Q: The target is S-adenosylmethionine decarboxylase proenzyme from Actinomycetes: MPDVGRFTGRHVLAELHGVDPELLDDPERLGELLRAAVTEAGATVLDVVAQRFAPQGATVIALLAESHASVHTYPEHGSLFADVFTCGERADPEHALRLLATSLHAASVHLSVLHRGER

The starting antibody Fv, numbered sequentially along each of its heavy (HC) and light (LC) chains, is: VH: QVQLVQSGAEVKKPGASVKVSCKAFGYRFILFPIHWVRQAPGQGLEWVGWINVFAGKTNYAQKFQGRVTMTRDTSISTAYMELSRLRSDDTAVYYCARTSEAYFTPAIWGQGTMVTVSS VL: DIQMTQSPSSVSASVGDRVTIACRASESIDDDLNWYQQRPGKAPQLLIYAADYLESGVPSRFSGSGSGTDFTLTINSLQPEDFATYYCQQSFSQTATFGGGTKLEIK

Folding the sequences together gives this model.
Amino acid sequence: MPDVGRFTGRHVLAELHGVDPELLDDPERLGELLRAAVTEAGATVLDVVAQRFAPQGATVIALLAESHASVHTYPEHGSLFADVFTCGERADPEHALRLLATSLHAASVHLSVLHRGER
Amino acid sequence: QVQLVQSGAEVKKPGASVKVSCKAFGYRFILFPIHWVRQAPGQGLEWVGWINVFAGKTNYAQKFQGRVTMTRDTSISTAYMELSRLRSDDTAVYYCARTSEAYFTPAIWGQGTMVTVSS
Amino acid sequence: DIQMTQSPSSVSASVGDRVTIACRASESIDDDLNWYQQRPGKAPQLLIYAADYLESGVPSRFSGSGSGTDFTLTINSLQPEDFATYYCQQSFSQTATFGGGTKLEIK
């Protein structure tokens, strides 16, 4: 059955560990990286917002034509939470998160894939 | 099309240095580490090190520690390997290789650069 | 460092033969073992990653198996283009170690 244009999406959640804390406390560079990763994975970036927190850490959110991507960092643990949610089939949210993990040289990655909406 | 194009052959005297370049095409350069691997004539493959293109962080094989420097210029999508205090047993073909998406594995290789060290 | 030992160092075989190449790690590397093909005068090409996954575009006559310390590359029904040197390589540590290579020669 063709389901083109149906209410469906893939939401991938990630934990990355063993990342250099200096990379995790640089919201401007994290924004560049997140944009690059989701674009390479087939998404269209509309905007990127980054916020630094005291005493350290950052949140970076990318608004996509296909929905969103986000990163929340914990430099003190060398870790981050990330998620990418996309509707449709052109963008590949799991691919985006694997690219992020590779670029950050993460020592470990845990991914959870959720299929949302109609089948 | 993903491709790595390396600089041309070099002839050097013992004690000199050589700097090999590796220009990346067809992908987002900051998303993937670059390995350097060499192969002496008639011999096997020998890992030299890798560079995290995003952060510039490096990891070198113990044998090359203190003699090798890996850098990159993201504005021109180019990685570099410089080997100093050359000796005749450094004569080899030097390859750059991009990692795979899922693993930190040399996956896409440049054409190789012959470095000849002779008196 | 982890030592990777390949055997045999060379093999002569005919087109259509089944060829098996072994690789042994000096300590357990789980399934973090890759196989490469290198044709004369060419850069290496990744064939198999994570012990038994075929890289995209690699013919199905290639297969890998093993885990821990003992790994095998198998070529079913050898073709003329399979004439090359084969290397194993571990990616378990933050360094990479290659085996010494196995040269496959066609009779």
């Amino acid at each position: 059955m063709p389901d083109v244009g149906r209410f469906t999406g893939r939401h991938v959640l990630a934990e990355l560990h063993g990342v250099d804390p200096e990379l995790l406390d640089d919201p401007e560079r994290l924004g560049e990286l997140l944009r690059a990763a989701v674009t390479e994975a087939g998404a269209t970036v509309l905007d990127v917002v980054a916020q630094r927190f005291a005493p350290q850490g950052a949140t970076v959110i990318a608004l996509l034509a296909e929905s969103h991507a986000s990163v929340h960092t914990y430099p003190e643990h060398g870790s981050l939470f990330a998620d990418v949610f996309t509707c449709g089939e052109r963008a590949d949210p799991e691919h985006a998160l694997r690219l992020l993990a590779t670029s950050l040289h993460a020592a470990s990655v845990h991914l959870s894939v959720l299929h949302r909406g109609e089948r | 099309q993903v491709q790595l194009v390396q600089s041309g052959a070099e002839v050097k005297k013992p004690g000199a240095s050589v700097k090999v370049s590796c220009k990346a095409f067809g992908y987002r350069f900051i998303l993937f580490p670059i390995h350097w691997v060499r192969q002496a004539p008639g011999q096997g493959l020998e890992w030299v090190g890798w560079i995290n293109v995003f952060a510039g962080k490096t990891n070198y094989a113990q044998k090359f520690q203190g003699r090798v420097t890996m850098t990159r210029d993201t504005s021109i999508s180019t990685a570099y390997m410089e080997l100093s205090r050359l000796r005749s047993d450094d004569t080899a073909v030097y390859y750059c290789a991009r990692t795979s998406e899922a693993y930190f594995t040399p996956a896409i290789w440049g054409q190789g650069t012959m470095v000849t060290v002779s008196s | 460092d982890i030592q990777m030992t390949q055997s045999p160092s060379s093999v002569s075989a005919s087109v259509g033969d089944r060829v098996t190449i072994a690789c042994r790690a000096s300590e357990s590397i789980d399934d973090d073992l890759n196989w490469y093909q290198q044709r004369p005068g060419k850069a290496p090409q990744l064939l198999i990653y994570a012990a038994d996954y075929l890289e995209s575009g690699v013919p199905s006559r290639f297969s890998g198996s093993g885990s821990g310390t003992d790994f095998t590359l198998t070529i079913n029904s050898l073709q003329p283009e399979d004439f090359a040197t084969y290397y194993c390589q571990q990616s378990f540590s933050q360094t990479a170690t290659f085996g010494g290579g196995t040269k496959l020669e066609i009779k």

A: All structures and binding outcomes here are computer predictions from a model's assessment of the interface, not measurements.

Q: What happens in the first step, HC p.Phe54Trp with HC p.Thr99Ser?

A: The calculation is about indifferent, so the starting design remains the current lead. In CDR-H2, HC Trp54 keeps phenylalanine's contacts with target Leu23, Arg29, Leu33 and Leu104, adds target Leu30, and hydrogen-bonds to the backbone of target Ser103. HC position 99, in CDR-H3, has no steady contact either way. HC Arg28 gains a salt bridge to target Glu40, while HC Pro33 loses target Thr102. The added contacts bring no clear benefit.

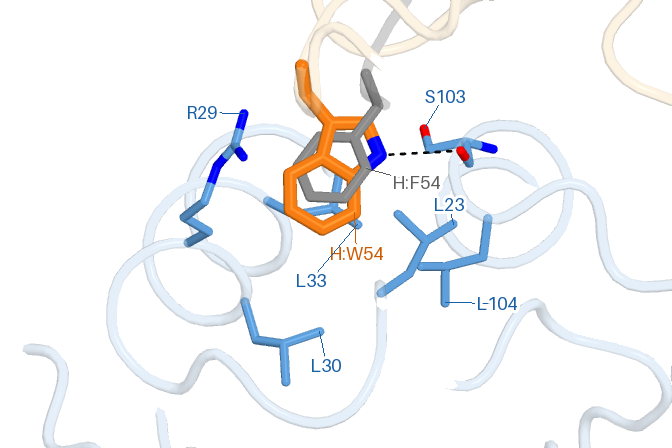
HC p.Phe54Trp is shown with the old side chain gray, the new one orange, and target Leu23, Arg29, Leu30, Leu33, Ser103 and Leu104 blue. Throughout, dashed lines are the polar contacts of just the one model drawn; only those that persist from model to model count as bonds in the text.

Q: What about HC p.Asn52Phe with HC p.Ala55Leu?

A: This pair is disfavored. Both CDR-H2 positions previously only graze the target; now HC Phe52 meets target His105 and HC Leu55 meets target Leu104. However, HC Phe54 loses that same leucine, and HC Leu31 loses its backbone hydrogen bond to target Ser103. The added bulk may displace useful neighbors.

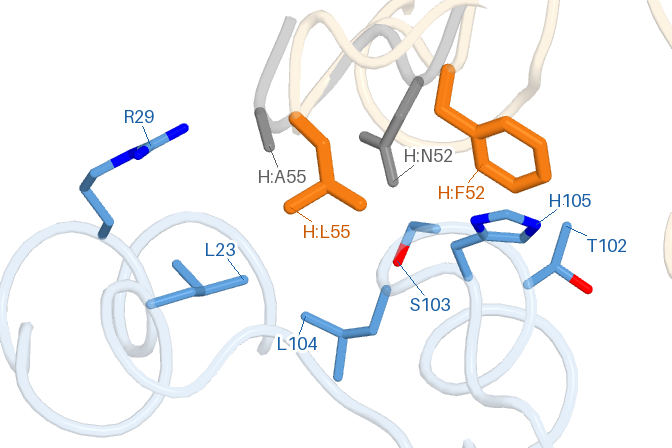
HC p.Asn52Phe and HC p.Ala55Leu appear near target Leu23, Ser103, Leu104 and His105.

Q: And HC p.Phe54Glu with HC p.Ser100His?

A: The calculation strongly disfavors them and cannot place the antibody reliably. HC Ser100, in CDR-H3, has no steady contact to lose, whereas HC Phe54 lies among three target leucines. Burying a carboxylate there is plausibly costly, although the histidine may also contribute.

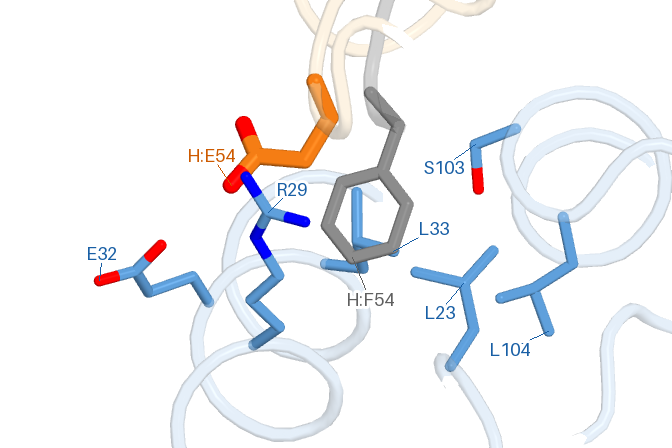
HC p.Phe54Glu is drawn with target Leu23, Arg29, Leu33 and Leu104.

Q: How do HC p.Leu31His and HC p.Phe104Met fare?

A: They are heavily disfavored, with no dependable bound arrangement. In the current lead, HC Leu31 of CDR-H1 rests against a target helix at Ala36, Ala37 and Glu40, and HC Phe104 of CDR-H3 touches target Thr102. A polar ring may suit the alanine surface poorly, but the two effects cannot be separated.

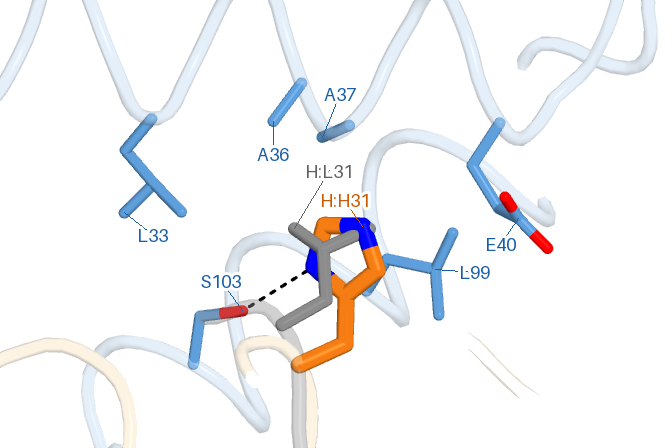
HC p.Leu31His is shown beside target Ala36, Ala37, Glu40 and Ser103.

Q: What if those positions take HC p.Leu31Glu and HC p.Phe104Trp?

A: That version is disfavored, and the antibody sits differently. HC Glu31 leaves the alanine patch for target His95 and Arg98, hydrogen-bonding to the histidine. HC Trp104 spreads from target Thr102 onto Ala101, Ala106 and Val109. These contacts apparently do not make up for the original arrangement.

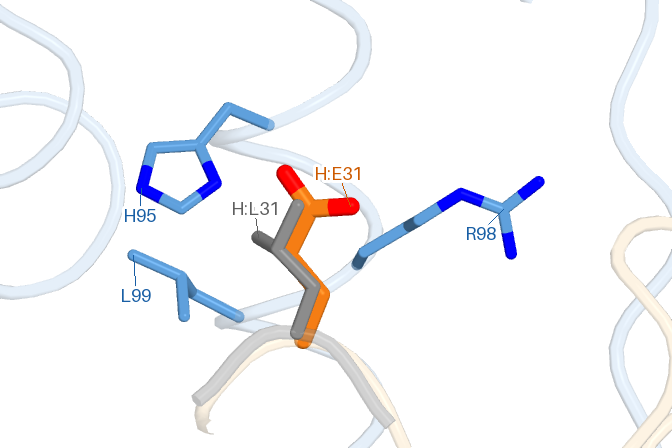
HC p.Leu31Glu appears with target His95, Arg98 and Leu99, with the old binder overlaid on the new pose.

Q: What comes of HC p.Ser100Lys with HC p.Phe104Arg?

A: This step is strongly favored and becomes the current lead. HC Arg104 trades phenylalanine's contact with target Thr102 for hydrogen bonds to the backbones of target Gly18 and His105, and lies against target His105 and Ala107. Arginine's long reach and multiple donors suit exposed backbone carbonyls. HC Lys100 only brushes target Thr102, though an indirect contribution is possible. Elsewhere, HC Lys57 gains a salt bridge to target Asp20 and HC Leu31 now bonds backbone to backbone with target Ser103, while HC Phe54 loses target Leu23 and Leu104.

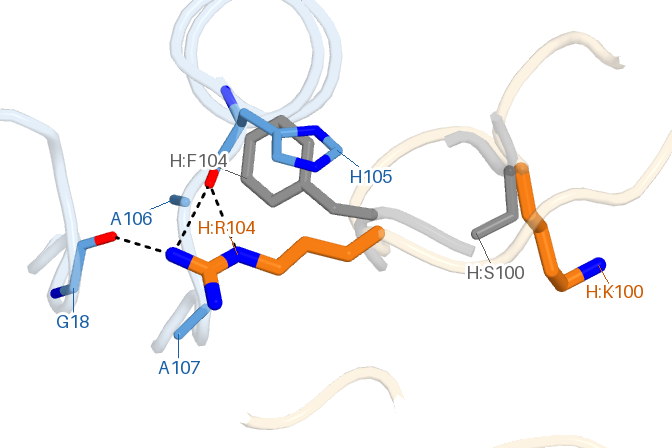
HC p.Ser100Lys and HC p.Phe104Arg are drawn with target Gly18, His105, Ala106 and Ala107, with the old binder overlaid on the new pose.

Q: How about HC p.Arg28Glu with LC p.Gln94His?

A: The calculation disfavors the combination. HC Arg28, in CDR-H1, lies against target Glu40, so glutamate brings two negative charges together, a likely penalty. In CDR-L3, LC His94 also gives up glutamine's faint contact with target Gly18.

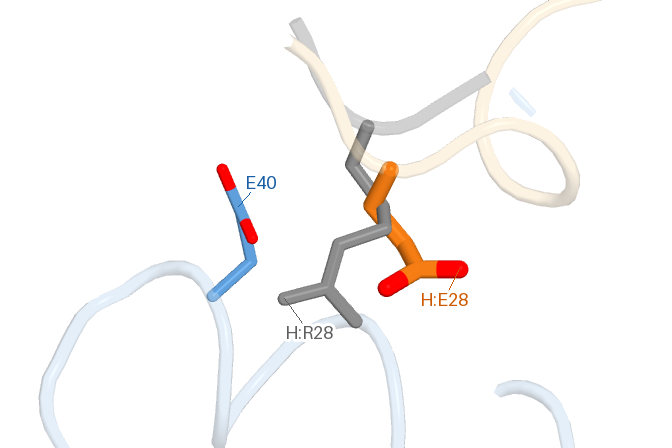
HC p.Arg28Glu is shown next to target Glu40.

Q: And HC p.Phe54Trp with LC p.Tyr53Asn?

A: These are favored, and both carry forward into the current lead. HC Phe54 touches target Arg29, Glu32 and Leu33. Tryptophan drops the glutamate, keeps the others and reaches target Leu23, Leu30 and Leu104, plausibly filling this hydrophobic patch better. LC position 53, in CDR-L2, has no steady contact before or after. Tryptophan brings no clear gain in the first step, so the background or the accompanying mutation seems to matter.

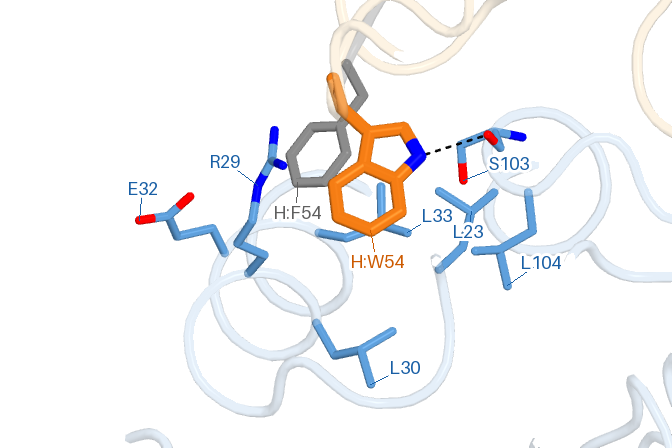
HC p.Phe54Trp appears among target Leu23, Arg29, Leu30, Leu33 and Leu104.

Q: What do HC p.Glu101Lys and HC p.Arg104Tyr do?

A: They are sharply disfavored, and no trustworthy complex emerges. HC Glu101, in CDR-H3, hydrogen-bonds to target His95 and forms a salt bridge with target Arg98, which lysine would be expected to repel. Tyrosine probably cannot reproduce HC Arg104's bonds to the target backbone either.

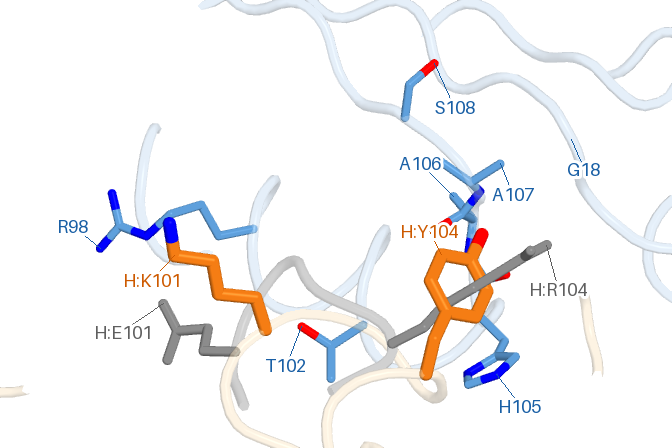
HC p.Glu101Lys and HC p.Arg104Tyr are superimposed on the earlier pose near target Gly18, Arg98 and His105.

Q: Where does HC p.Leu31Ser with HC p.Trp54Tyr land?

A: It is strongly disfavored, leaving the binding geometry uncertain. Serine is too short to copy leucine's coverage of target Ala36, Ala37, Glu40 and Leu99, while tyrosine offers the target's leucine patch a smaller ring with a hydroxyl. Either could erode hydrophobic contact.

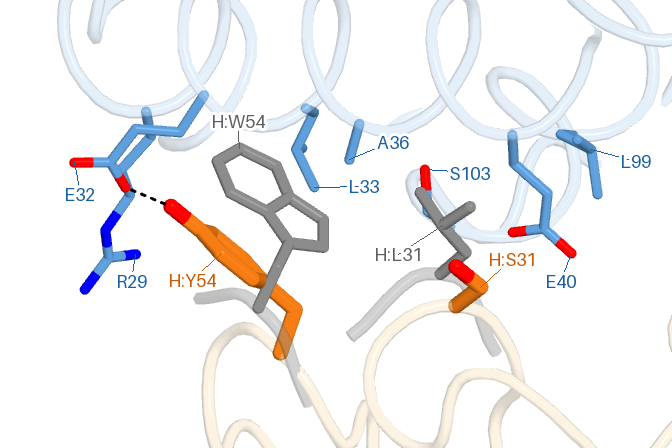
HC p.Leu31Ser and HC p.Trp54Tyr are drawn with target Arg29, Leu33, Ala36 and Leu99.

Q: What about HC p.Thr99His with HC p.Arg104Ile?

A: The calculation disfavors this step by a wide margin. HC His99 meets target His105 more fully than threonine does, and HC Ile104 still touches that residue. But isoleucine's side chain cannot hydrogen-bond to the backbones of target Gly18 and His105. Losing those bonds is a plausible cause, though the new histidine may share responsibility.

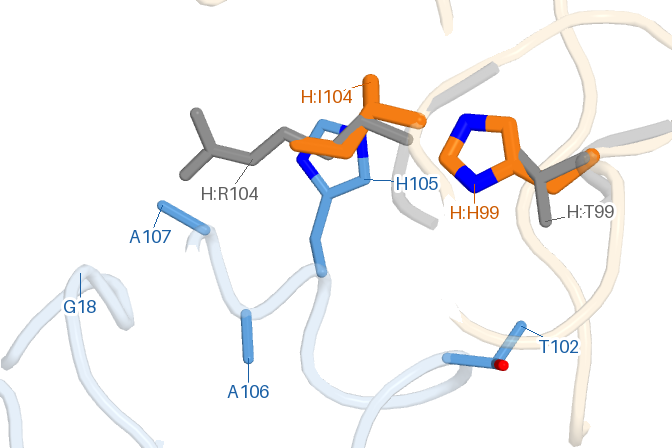
HC p.Thr99His and HC p.Arg104Ile appear beside target Gly18, Thr102, His105 and Ala107.

Q: How does HC p.Trp50Phe with HC p.Asn52Ile compare?

A: It is favored and becomes the current lead. In CDR-H2, HC Phe50 keeps contact with target His105 using a smaller ring. HC Ile52 exchanges asparagine's hydrogen bond to the target Ser103 backbone for contact with target Leu23 and His105. HC Arg104 adds target Ala106, while HC Lys57 fits less closely against target Asp20 but keeps its salt bridge. The smaller ring may make room for a compact hydrophobic neighbor, but neither mutation is assessed alone.

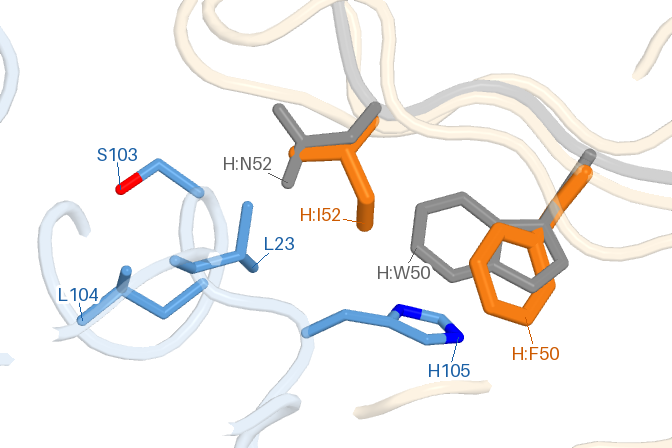
HC p.Trp50Phe and HC p.Asn52Ile are shown with target Leu23, Ser103, Leu104 and His105.

Q: And HC p.Leu31Trp with HC p.Ala102Trp?

A: The pair is disfavored. HC Trp31 retains leucine's contacts and extends to target Leu33, and HC Trp102, in CDR-H3, reaches beyond target Arg98 to Ala101, Val109 and Leu111. New hydrogen bonds appear elsewhere, but HC Glu101 loses its bond to target His95 and its close fit against target Arg98, and HC Phe32 loses target Leu99. The large rings may disturb more valuable interactions than they add.

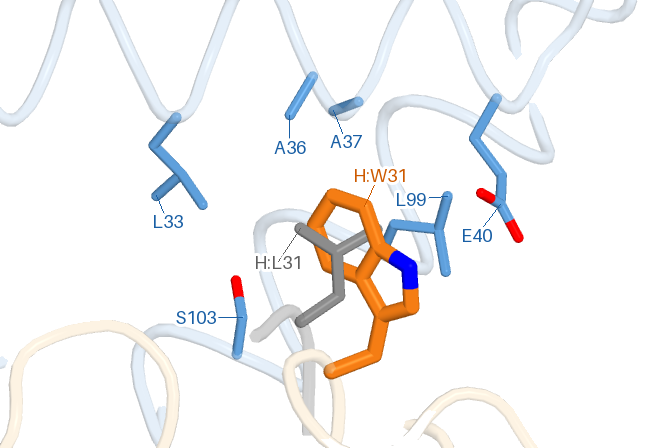
HC p.Leu31Trp is drawn against target Leu33, Ala36, Ala37, Glu40 and Leu99.

Q: What follows from HC p.Ile30Phe with HC p.Pro33Tyr?

A: These CDR-H1 mutations are heavily disfavored, and the model finds no convincing placement. HC Ile30 only skims target Ala36, while HC Pro33 sits against target Thr102 and His105. Larger rings might crowd the interface, or losing proline might reshape the loop; the contacts do not settle it.

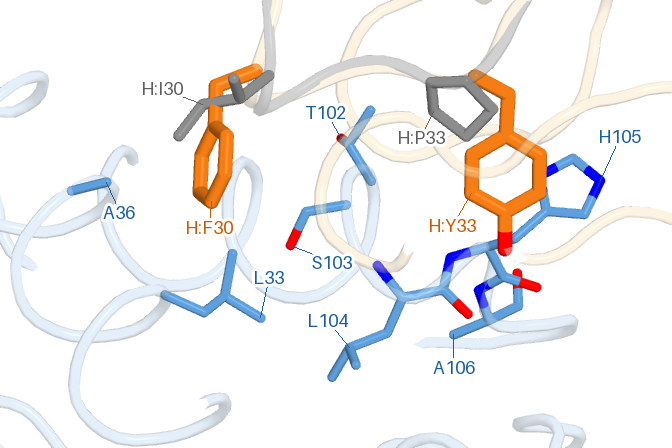
HC p.Ile30Phe and HC p.Pro33Tyr are superimposed on the earlier pose near target Ala36, Thr102 and His105.

Q: How do HC p.Leu31Thr and HC p.Lys57Tyr fare?

A: The calculation strongly disfavors them. HC Thr31 has a backbone hydrogen bond to target Ser103 but none of leucine's contact with target Ala36, Ala37, Glu40 and Leu99. In CDR-H2, HC Tyr57 hydrogen-bonds to target Asp20 but forfeits lysine's salt bridges to target Asp20 and Glu22. HC Arg28, Phe32 and Ile52 also lose contacts. Both hydrophobic fit and charge pairing appear to suffer.

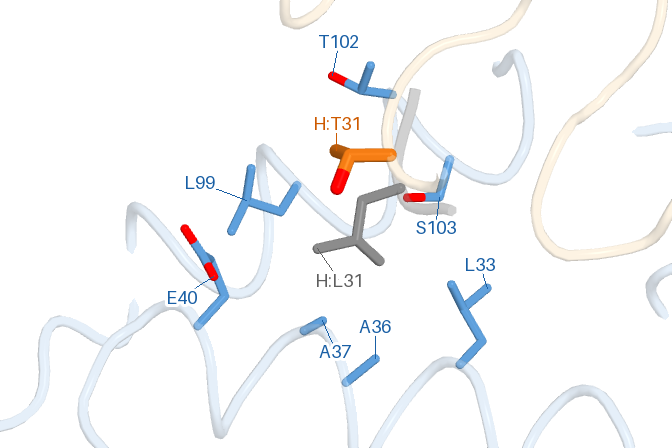
HC p.Leu31Thr appears with target Ala36, Ala37, Glu40, Leu99 and Ser103.

Q: Which design ranks highest overall?

A: The current lead, strongly favored over the start and with a confidently predicted interface. It carries HC p.Trp50Phe, p.Asn52Ile, p.Phe54Trp, p.Ser100Lys and p.Phe104Arg, plus LC p.Tyr53Asn: VH: QVQLVQSGAEVKKPGASVKVSCKAFGYRFILFPIHWVRQAPGQGLEWVGFIIVWAGKTNYAQKFQGRVTMTRDTSISTAYMELSRLRSDDTAVYYCARTKEAYRTPAIWGQGTMVTVSS VL: DIQMTQSPSSVSASVGDRVTIACRASESIDDDLNWYQQRPGKAPQLLIYAADNLESGVPSRFSGSGSGTDFTLTINSLQPEDFATYYCQQSFSQTATFGGGTKLEIK

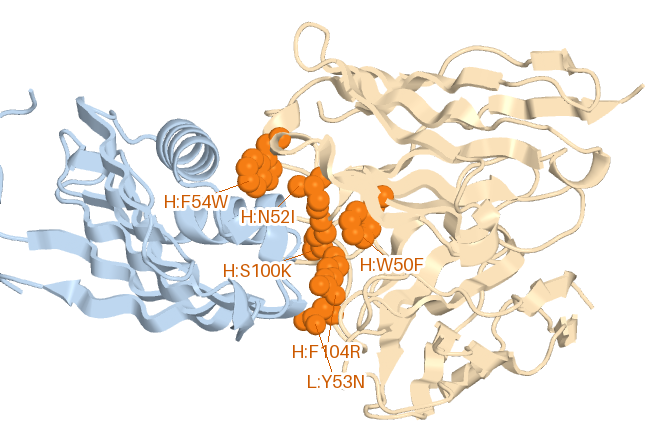
The whole complex shows the target in pale blue and the antibody in pale orange, with side chains that differ from the start as orange spheres.

Q: What does this target want from a binder?

A: The predictions favor a heavy-chain interface with a hydrophobic center and polar anchors, although paired mutations make each position's preference an inference. The center has a medium aliphatic side chain, HC Leu31, on target Ala36, Ala37 and Leu99, and a large aromatic, HC Trp54, among target Leu23, Leu33 and Leu104. HC Pro33, Phe50 and Ile52 gather around target His105.

Around that center, they favor HC Arg104 donating hydrogen bonds to the backbones of target Gly18 and His105, acidic HC Glu101 beside target His95 and Arg98, and basic HC Lys57 facing target Asp20 and Glu22.

They disfavor variants with polar replacements at HC 31 or 54, reversed charges at HC 28 or 101, or no arginine at HC 104. They also disfavor bulk that costs neighbors their interactions, even when it adds contacts of its own.